The target was a bacterial [histone H3]-lysine(4) N-trimethyltransferase, or possibly one domain of it: MVVYEVSLAPIYRPKIRRQRSTLHGWGVFALEDINKNKRIVTYDGEKITAKESADREDRYLRRGEIWCFRLNRRWVIDANVGGNVARFINHSCAPNCYSNIIDGTIWIIAGRSVKTSEELTYNYFTDGDKEIPCRCRPGCTNKL

The starting binder was a 77-residue minibinder: QSMITITLSIEEDKKLKFLMKVAKENGLSFKRPEDFIRYSLRNPDVEDKALKQGSISSKELFEFLYSLIEQRKKQLQ

Predicted complex (target, then binder):
Amino acid sequence: MVVYEVSLAPIYRPKIRRQRSTLHGWGVFALEDINKNKRIVTYDGEKITAKESADREDRYLRRGEIWCFRLNRRWVIDANVGGNVARFINHSCAPNCYSNIIDGTIWIIAGRSVKTSEELTYNYFTDGDKEIPCRCRPGCTNKL
Amino acid sequence: QSMITITLSIEEDKKLKFLMKVAKENGLSFKRPEDFIRYSLRNPDVEDKALKQGSISSKELFEFLYSLIEQRKKQLQ
Repeated sequence: MVVYEVSLAPIYRPKIRRQRSTLHGWGVFALEDINKNKRIVTYDGEKITAKESADREDRYLRRGEIWCFRLNRRWVIDANVGGNVARFINHSCAPNCYSNIIDGTIWIIAGRSVKTSEELTYNYFTDGDKEIPCRCRPGCTNKL
Repeated sequence: QSMITITLSIEEDKKLKFLMKVAKENGLSFKRPEDFIRYSLRNPDVEDKALKQGSISSKELFEFLYSLIEQRKKQLQ
């Protein structure tokens, strides 16, 4: 029997930057071309119970804010506490990214080839019960 | 960095080293077997699964090693 121990290198993360928009606050933009299915950034924040998140989400929603990302039935990530640049990635109904939960970690992943200077967006997968107007494009009528 | 463990039979280890020679003949040279394995596992979905389990089966490993070599041969044609 032969045993190998192999160190796996950290995943390279494409360069991205938070930018202010005069139209809709902050967004996150690609600083280089990003290939389809490339992992871009994790959605970081405080891990809290679903019960605690309900109370926090109520307060955030009164300010028109969405910071919480559900991991599963029990756990939620609240990016308002200890979050990273991913919390500024905006929702789109026709996004260029998608999210995936891999071993308890939320990844934002390119859903197609993304060009330098494009804004990163993903579908938040909400059902509209928050009554927050979607601002992903002029004239969008969807609700978050 | 995170570590995974790979356990091979003696016959599988011989096959691994043979595949390293084939990779070298096709322009992919590796100093250690661990480097060859690491390179073959650079697919993000495979990396995350292997890290979660702390290991990868020899069957899965050889599927990736073989695929790597076949792809390299096609690139050189």

The site of interest on the target comprised a strand from V2 to L8 and the loop residues M1, A9 to Y12, D33 to N35, N37 to R39, S113 and K115. The strand offered hydrophobic side chains and backbone hydrogen-bonding groups, while the loops added several charges. All structures were computed, and each mutation's effect was judged from a model's prediction rather than measured.

## Trial 1

E34M, E47N and D48T left the design about as likely to bind as before, by the model. They removed three negative charges from binder helices 2 and 3. Neither the starting design nor the variant could be placed reliably on the target, so there were no contacts to compare. The starting design remained the current lead.

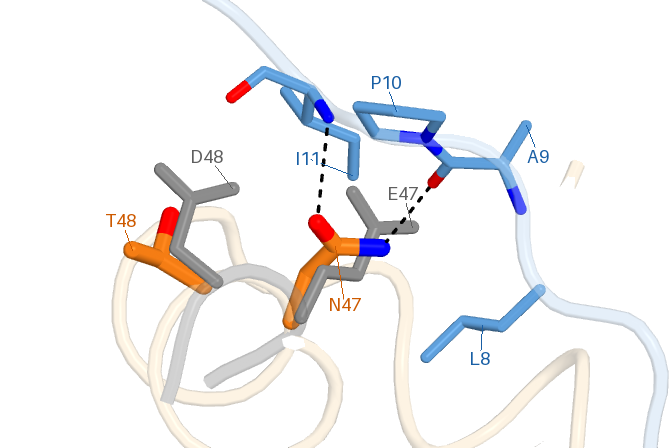
E47N and D48T are shown with target L8 to I11, with old side chains in gray, new ones in orange and target residues in blue. These views use one predicted model apiece and draw its polar contacts as dashes; some don't hold up in repeat predictions, and the text doesn't count them.

## Trial 2

With Q1M, S2Y and L51I, the predicted chance of binding was essentially unchanged. The binder's N-terminus became more hydrophobic and a side chain in helix 3 changed its branching, but the binding mode stayed uncertain. The mutations were not kept.

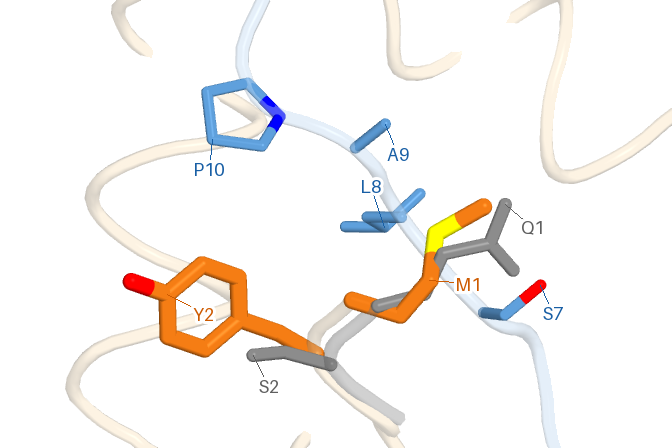
S2Y and Q1M are shown with target S7 to P10.

## Trial 3

R38I and K52P also made little difference to the model's assessment. The new isoleucine in helix 2 lay against target V6 and L8, a reasonable hydrophobic match, while the proline in helix 3 found no consistent partner. This packing brought no overall gain, and the pair was dropped.

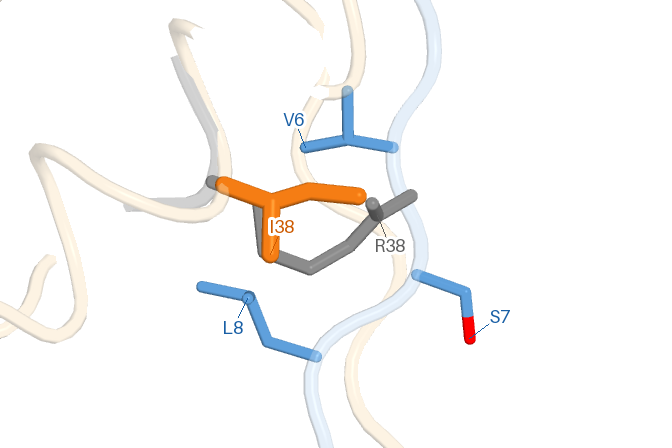
R38I is shown with target V6, S7 and L8.

## Trial 4

T5P, I6V and D13P made the design less likely to bind, by the model, and were discarded. Neither version had a dependable placement, so contacts could not explain the decline. Proline lacks a backbone NH, however, and introducing it into both the binder's strand and helix 1 may have disturbed them.

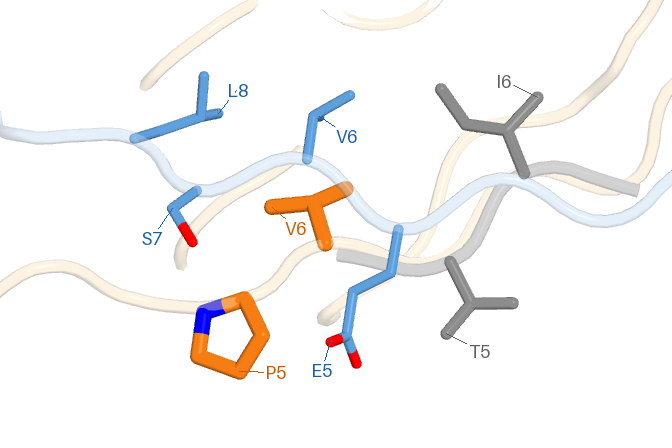
I6V and T5P are shown with target E5 to L8.

## Trial 5

The model judged a variant carrying N43Y and Q75H more likely to bind, and it became the current lead. The binder now had a defined position, with its strand paired to the target's and helices 2 and 3 alongside. Yet neither Y43, in helix 2, nor H75, in helix 4, touched the target consistently. The benefit may have been indirect and could not be assigned to either mutation.

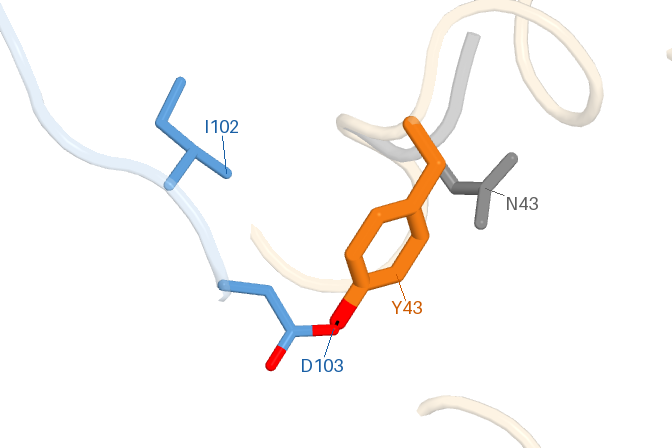
N43Y is shown with target I102 and D103.

## Trial 6

L41R, A50K and L51Y lowered the predicted likelihood of binding and were rejected. In the current lead, binder L51 rested on target L8 and P10, A50 grazed target L8, and L41 had no regular contact. The variant lost its defined position. Two positive charges and a bulky ring may have suited this hydrophobic region poorly.

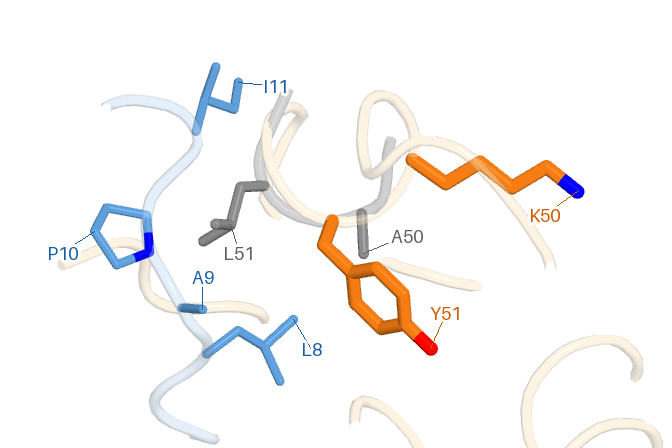
L51Y and A50K are overlaid on the earlier pose beside target L8 to I11.

## Trial 7

Q71R left the design neither more nor less likely to bind, by the model. The glutamine in helix 4 had made no lasting contact, whereas the arginine formed a salt bridge with target D103. Exposed ion pairs often contribute little because water competes for both charges, which may have applied here. The current lead kept Q71.

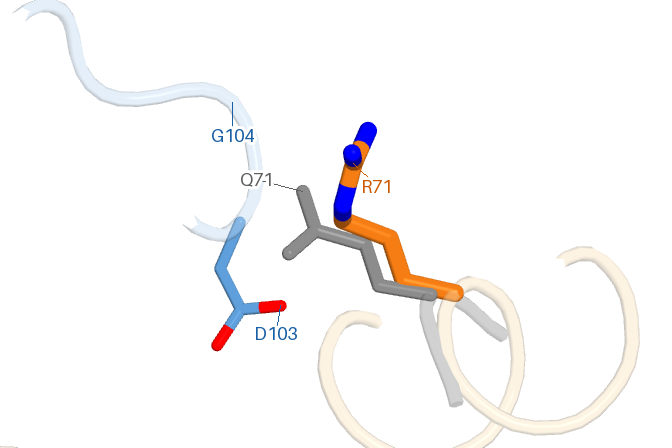
Q71R is shown with target D103 and G104.

## Trial 8

Binding became less likely in the model with R38H and E47Y. Binder R38 had hydrogen-bonded to the backbone of target S7, and E47 had lightly touched target L8 and A9. The variant could not be placed with confidence. The shorter histidine may have failed to reach the backbone, or the tyrosine may have crowded the loop. Neither was retained.

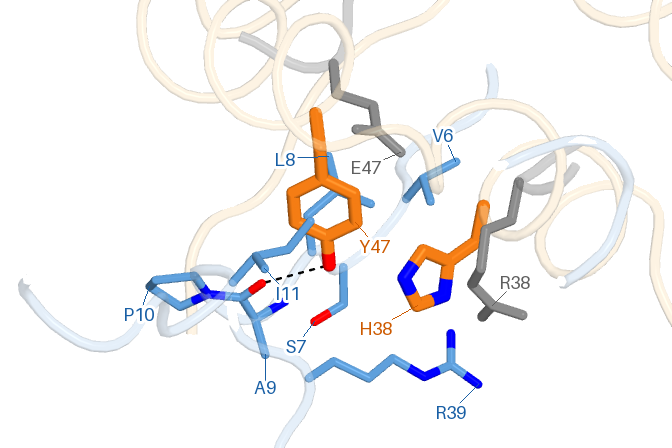
E47Y and R38H are shown with target V6 to I11 and R39.

## Trial 9

I4F and E47F gave a design that the model considered less likely to bind, so both were set aside. Binder I4 had shared a backbone hydrogen bond with target V6 and packed against target L8, while E47 had only brushed the target. No reliable arrangement survived. Phenylalanine can form the same backbone bonds as isoleucine, so side-chain bulk at either position was a plausible cause.

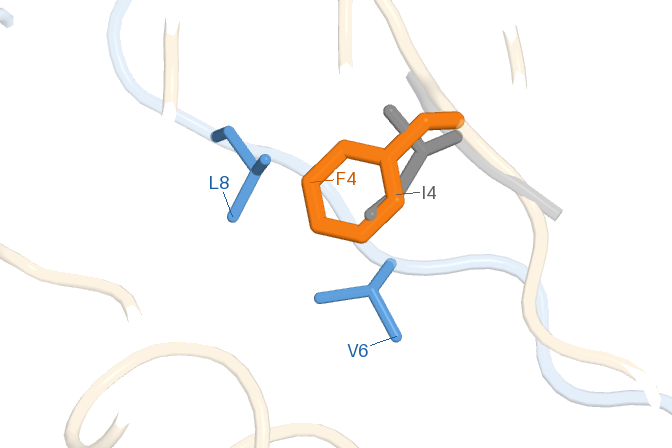
I4F is overlaid on the earlier pose beside target V6 and L8.

## Trial 10

After K17V and L41Y, the design was less likely to bind, by the model, and the current lead was unchanged. Binder K17, in helix 1, had only just reached target Y4, and L41 had no persistent partner. These sparse contacts did not explain why the placement became uncertain, although the binder's own fold may have suffered.

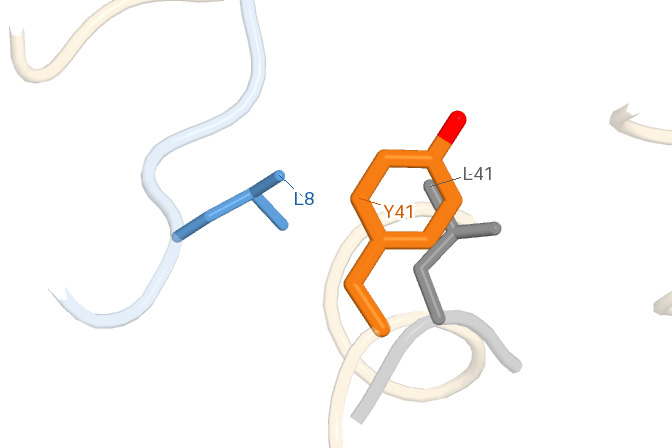
L41Y is overlaid on the earlier pose beside target L8.

## Trial 11

L8F and L51K reduced the modelled chance of binding and were not carried forward. Binder L8 had made a backbone hydrogen bond with target V2 and lain against target Y4, while L51 had covered target L8 and P10. The variant had no settled position. Either a larger ring at the end of the strand or a charge against the hydrophobic patch could have been responsible.

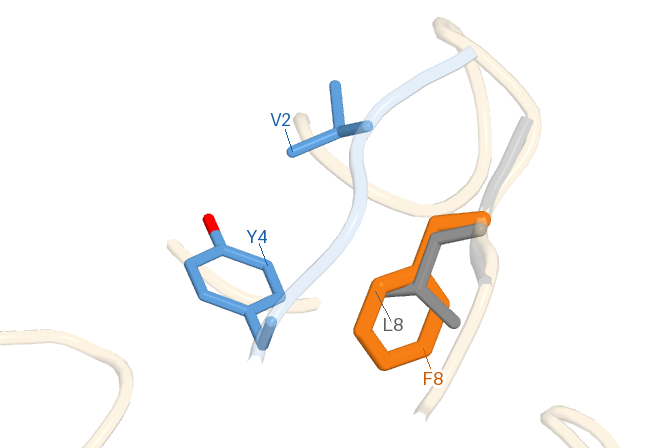
L8F is overlaid on the earlier pose beside target V2 and Y4.

## Trial 12

The model rated I37Y with D48W less likely to bind, and the pair was rejected. Binder I37 had fitted against target Y4 and V6, and D48 against target I11. With large aromatic rings at both positions, the binding mode became uncertain, perhaps because there was too little room at one or both.

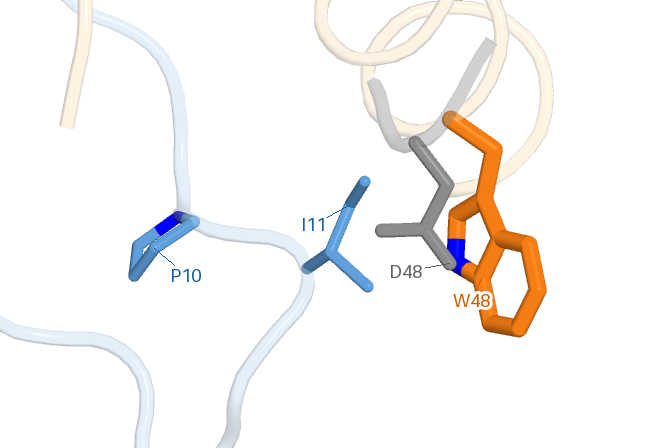
D48W is overlaid on the earlier pose beside target P10 and I11.

## Trial 13

I37M alone left the predicted likelihood of binding about level. Methionine kept the contact with target Y4 but not with V6. Elsewhere, binder I6 gained packing on target V6 and T5 hydrogen-bonded to target E5, while D48 lost its contact with target I11. The interface seemed to accommodate a flexible hydrophobic residue through offsetting adjustments. I37 stayed in the current lead.

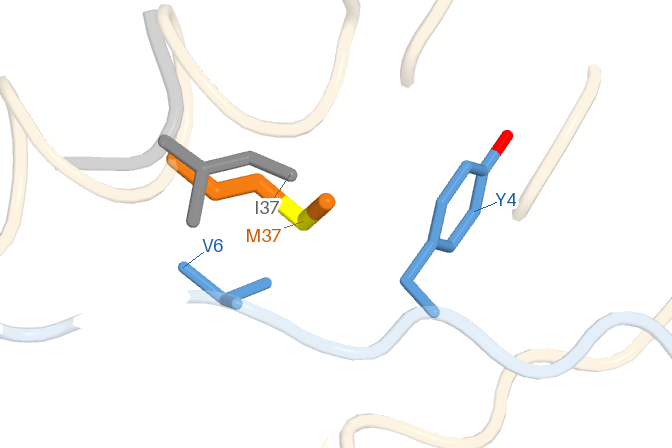
I37M is shown with target Y4 and V6.

## Trial 14

P44N, K49L and L51I made the design far more likely to bind, by the model, and this variant became the current lead. Like P44 and K49 before it, L49 had no consistent target contact, and N44 only grazed target N35. I51 covered target L8 and P10, as leucine had.

More changed elsewhere. Binder Q1 hydrogen-bonded to the backbone of target L8, R38 packed on target V6 and R42 on target Y12, although D48 lost its packing on target I11. Removing the proline may have let the end of helix 2 settle differently, but no variant isolated that effect. L51I had brought no gain in trial 2, with different partners and an unplaced binder.

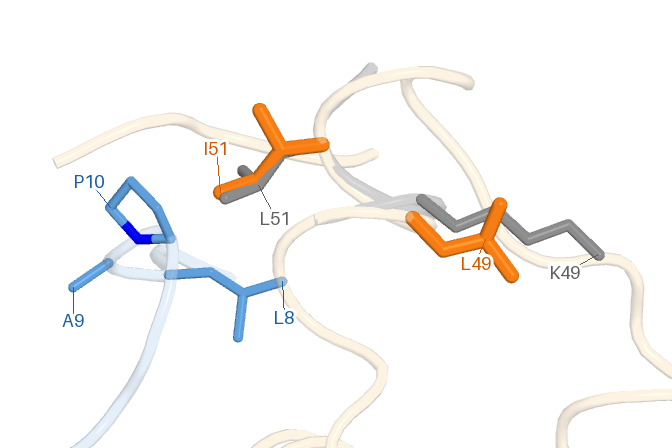
L51I and K49L are shown with target L8, A9 and P10.

## Trial 15

With I56V and H75E, the design was far less likely to bind, by the model, and both mutations were discarded. Binder H75 had by now come to lie against target K115, and glutamate lost that contact despite its complementary charge. Repulsion from nearby target D33 may have contributed. Neither residue at loop position 56 touched the target consistently, but an effect on the fold remained possible. Binder Q1, R42 and E47 also lost contacts with target L8, Y12 and P10, respectively.

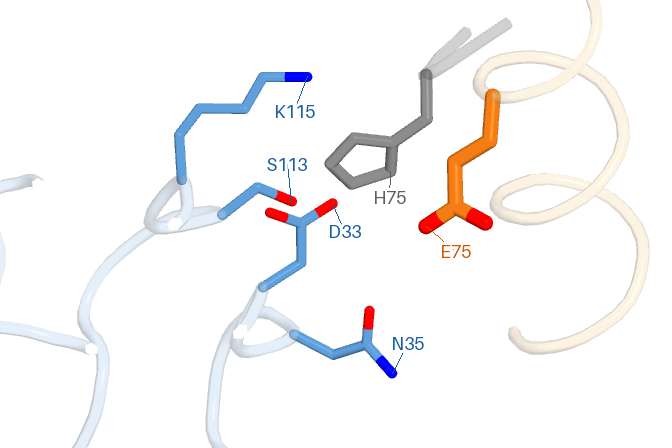
H75E is shown with target D33, N35, S113 and K115.

## Trial 16

R42Y raised the predicted likelihood of binding and gave a new current lead. The arginine in helix 2 had packed on target Y12 and made a backbone hydrogen bond to target K38. Tyrosine preserved both, and added packing on target L8 and a hydrogen bond to the backbone of target A9. Its ring and hydroxyl apparently suited a spot combining hydrophobic surface with exposed backbone. Binder E47 shifted its packing from target P10 to I11, and Q1 lost its hydrogen bond to target L8.

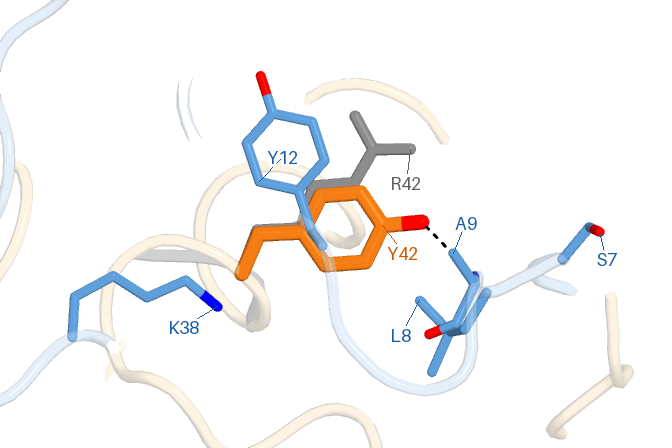
R42Y is shown with target S7, L8, A9, Y12 and K38.

## Trial 17

N26L left the design far less likely to bind, by the model, and was rejected. Neither side chain at this helix 1 position made regular contact with the target. Nevertheless, binder Y43 lost a backbone hydrogen bond to target N35, and D45 lost its packing on target R39. The asparagine may have supported the binder's own shape, but the contacts did not establish how.

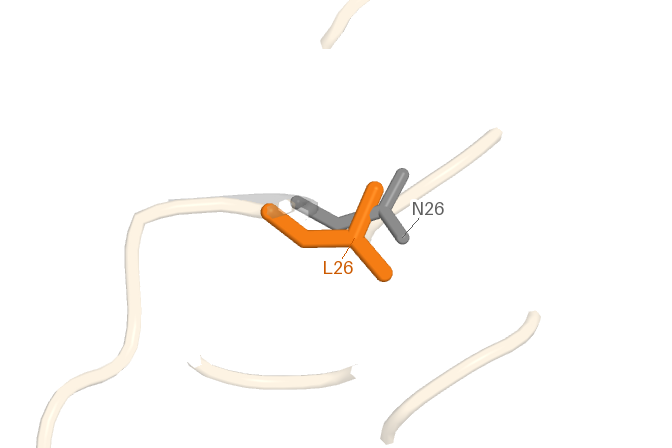
N26L is shown, with no target residue close enough to be drawn.

## The resulting design

The best design came from trial 16. It carried R42Y, N43Y, P44N, K49L, L51I and Q75H, had a confidently predicted interface, and was far more likely to bind than the starting design, by the model.

Its sequence was: QSMITITLSIEEDKKLKFLMKVAKENGLSFKRPEDFIRYSLYYNDVEDLAIKQGSISSKELFEFLYSLIEQRKKHLQ

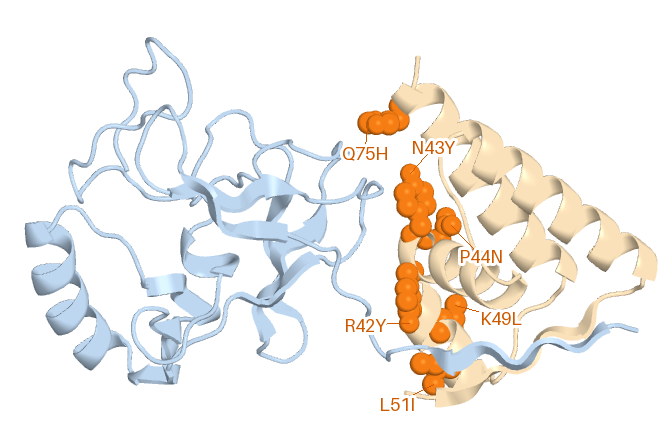
The whole complex is shown with the target in pale blue, the binder in pale orange and the mutated side chains as orange spheres.

## What the target wanted

The predictions favored a binder that paired with the target's strand, with binder S2, I4, I6 and L8 making backbone hydrogen bonds to target L8, V6, Y4 and V2, respectively. Medium-sized hydrophobic residues covered the adjoining surface: binder L8, L16 and I37 on target Y4, and binder I4, L41 and I51 on target L8. Binder R38 reached the backbone of target S7. Tyrosine at position 42, which combined packing with a hydrogen bond, was the only improvement traced to a single mutation.

Around this core, the modelled interface paired acidic binder residues D45, E47 and D48 with target K38 and R39. Binder R72 formed a salt bridge with target D33, H75 lay against target D33 and K115, and Y43 against target N35.

The predictions argued against prolines in the binder's strand or helix 1, larger aromatics at positions 4, 8, 37, 41, 47, 48 and 51, positive charges at 41, 50 and 51, histidine at 38 and glutamate at 75. These were tested only in combinations, so individual blame remained uncertain. The model also favored keeping asparagine over leucine at position 26, even though it lay away from the interface.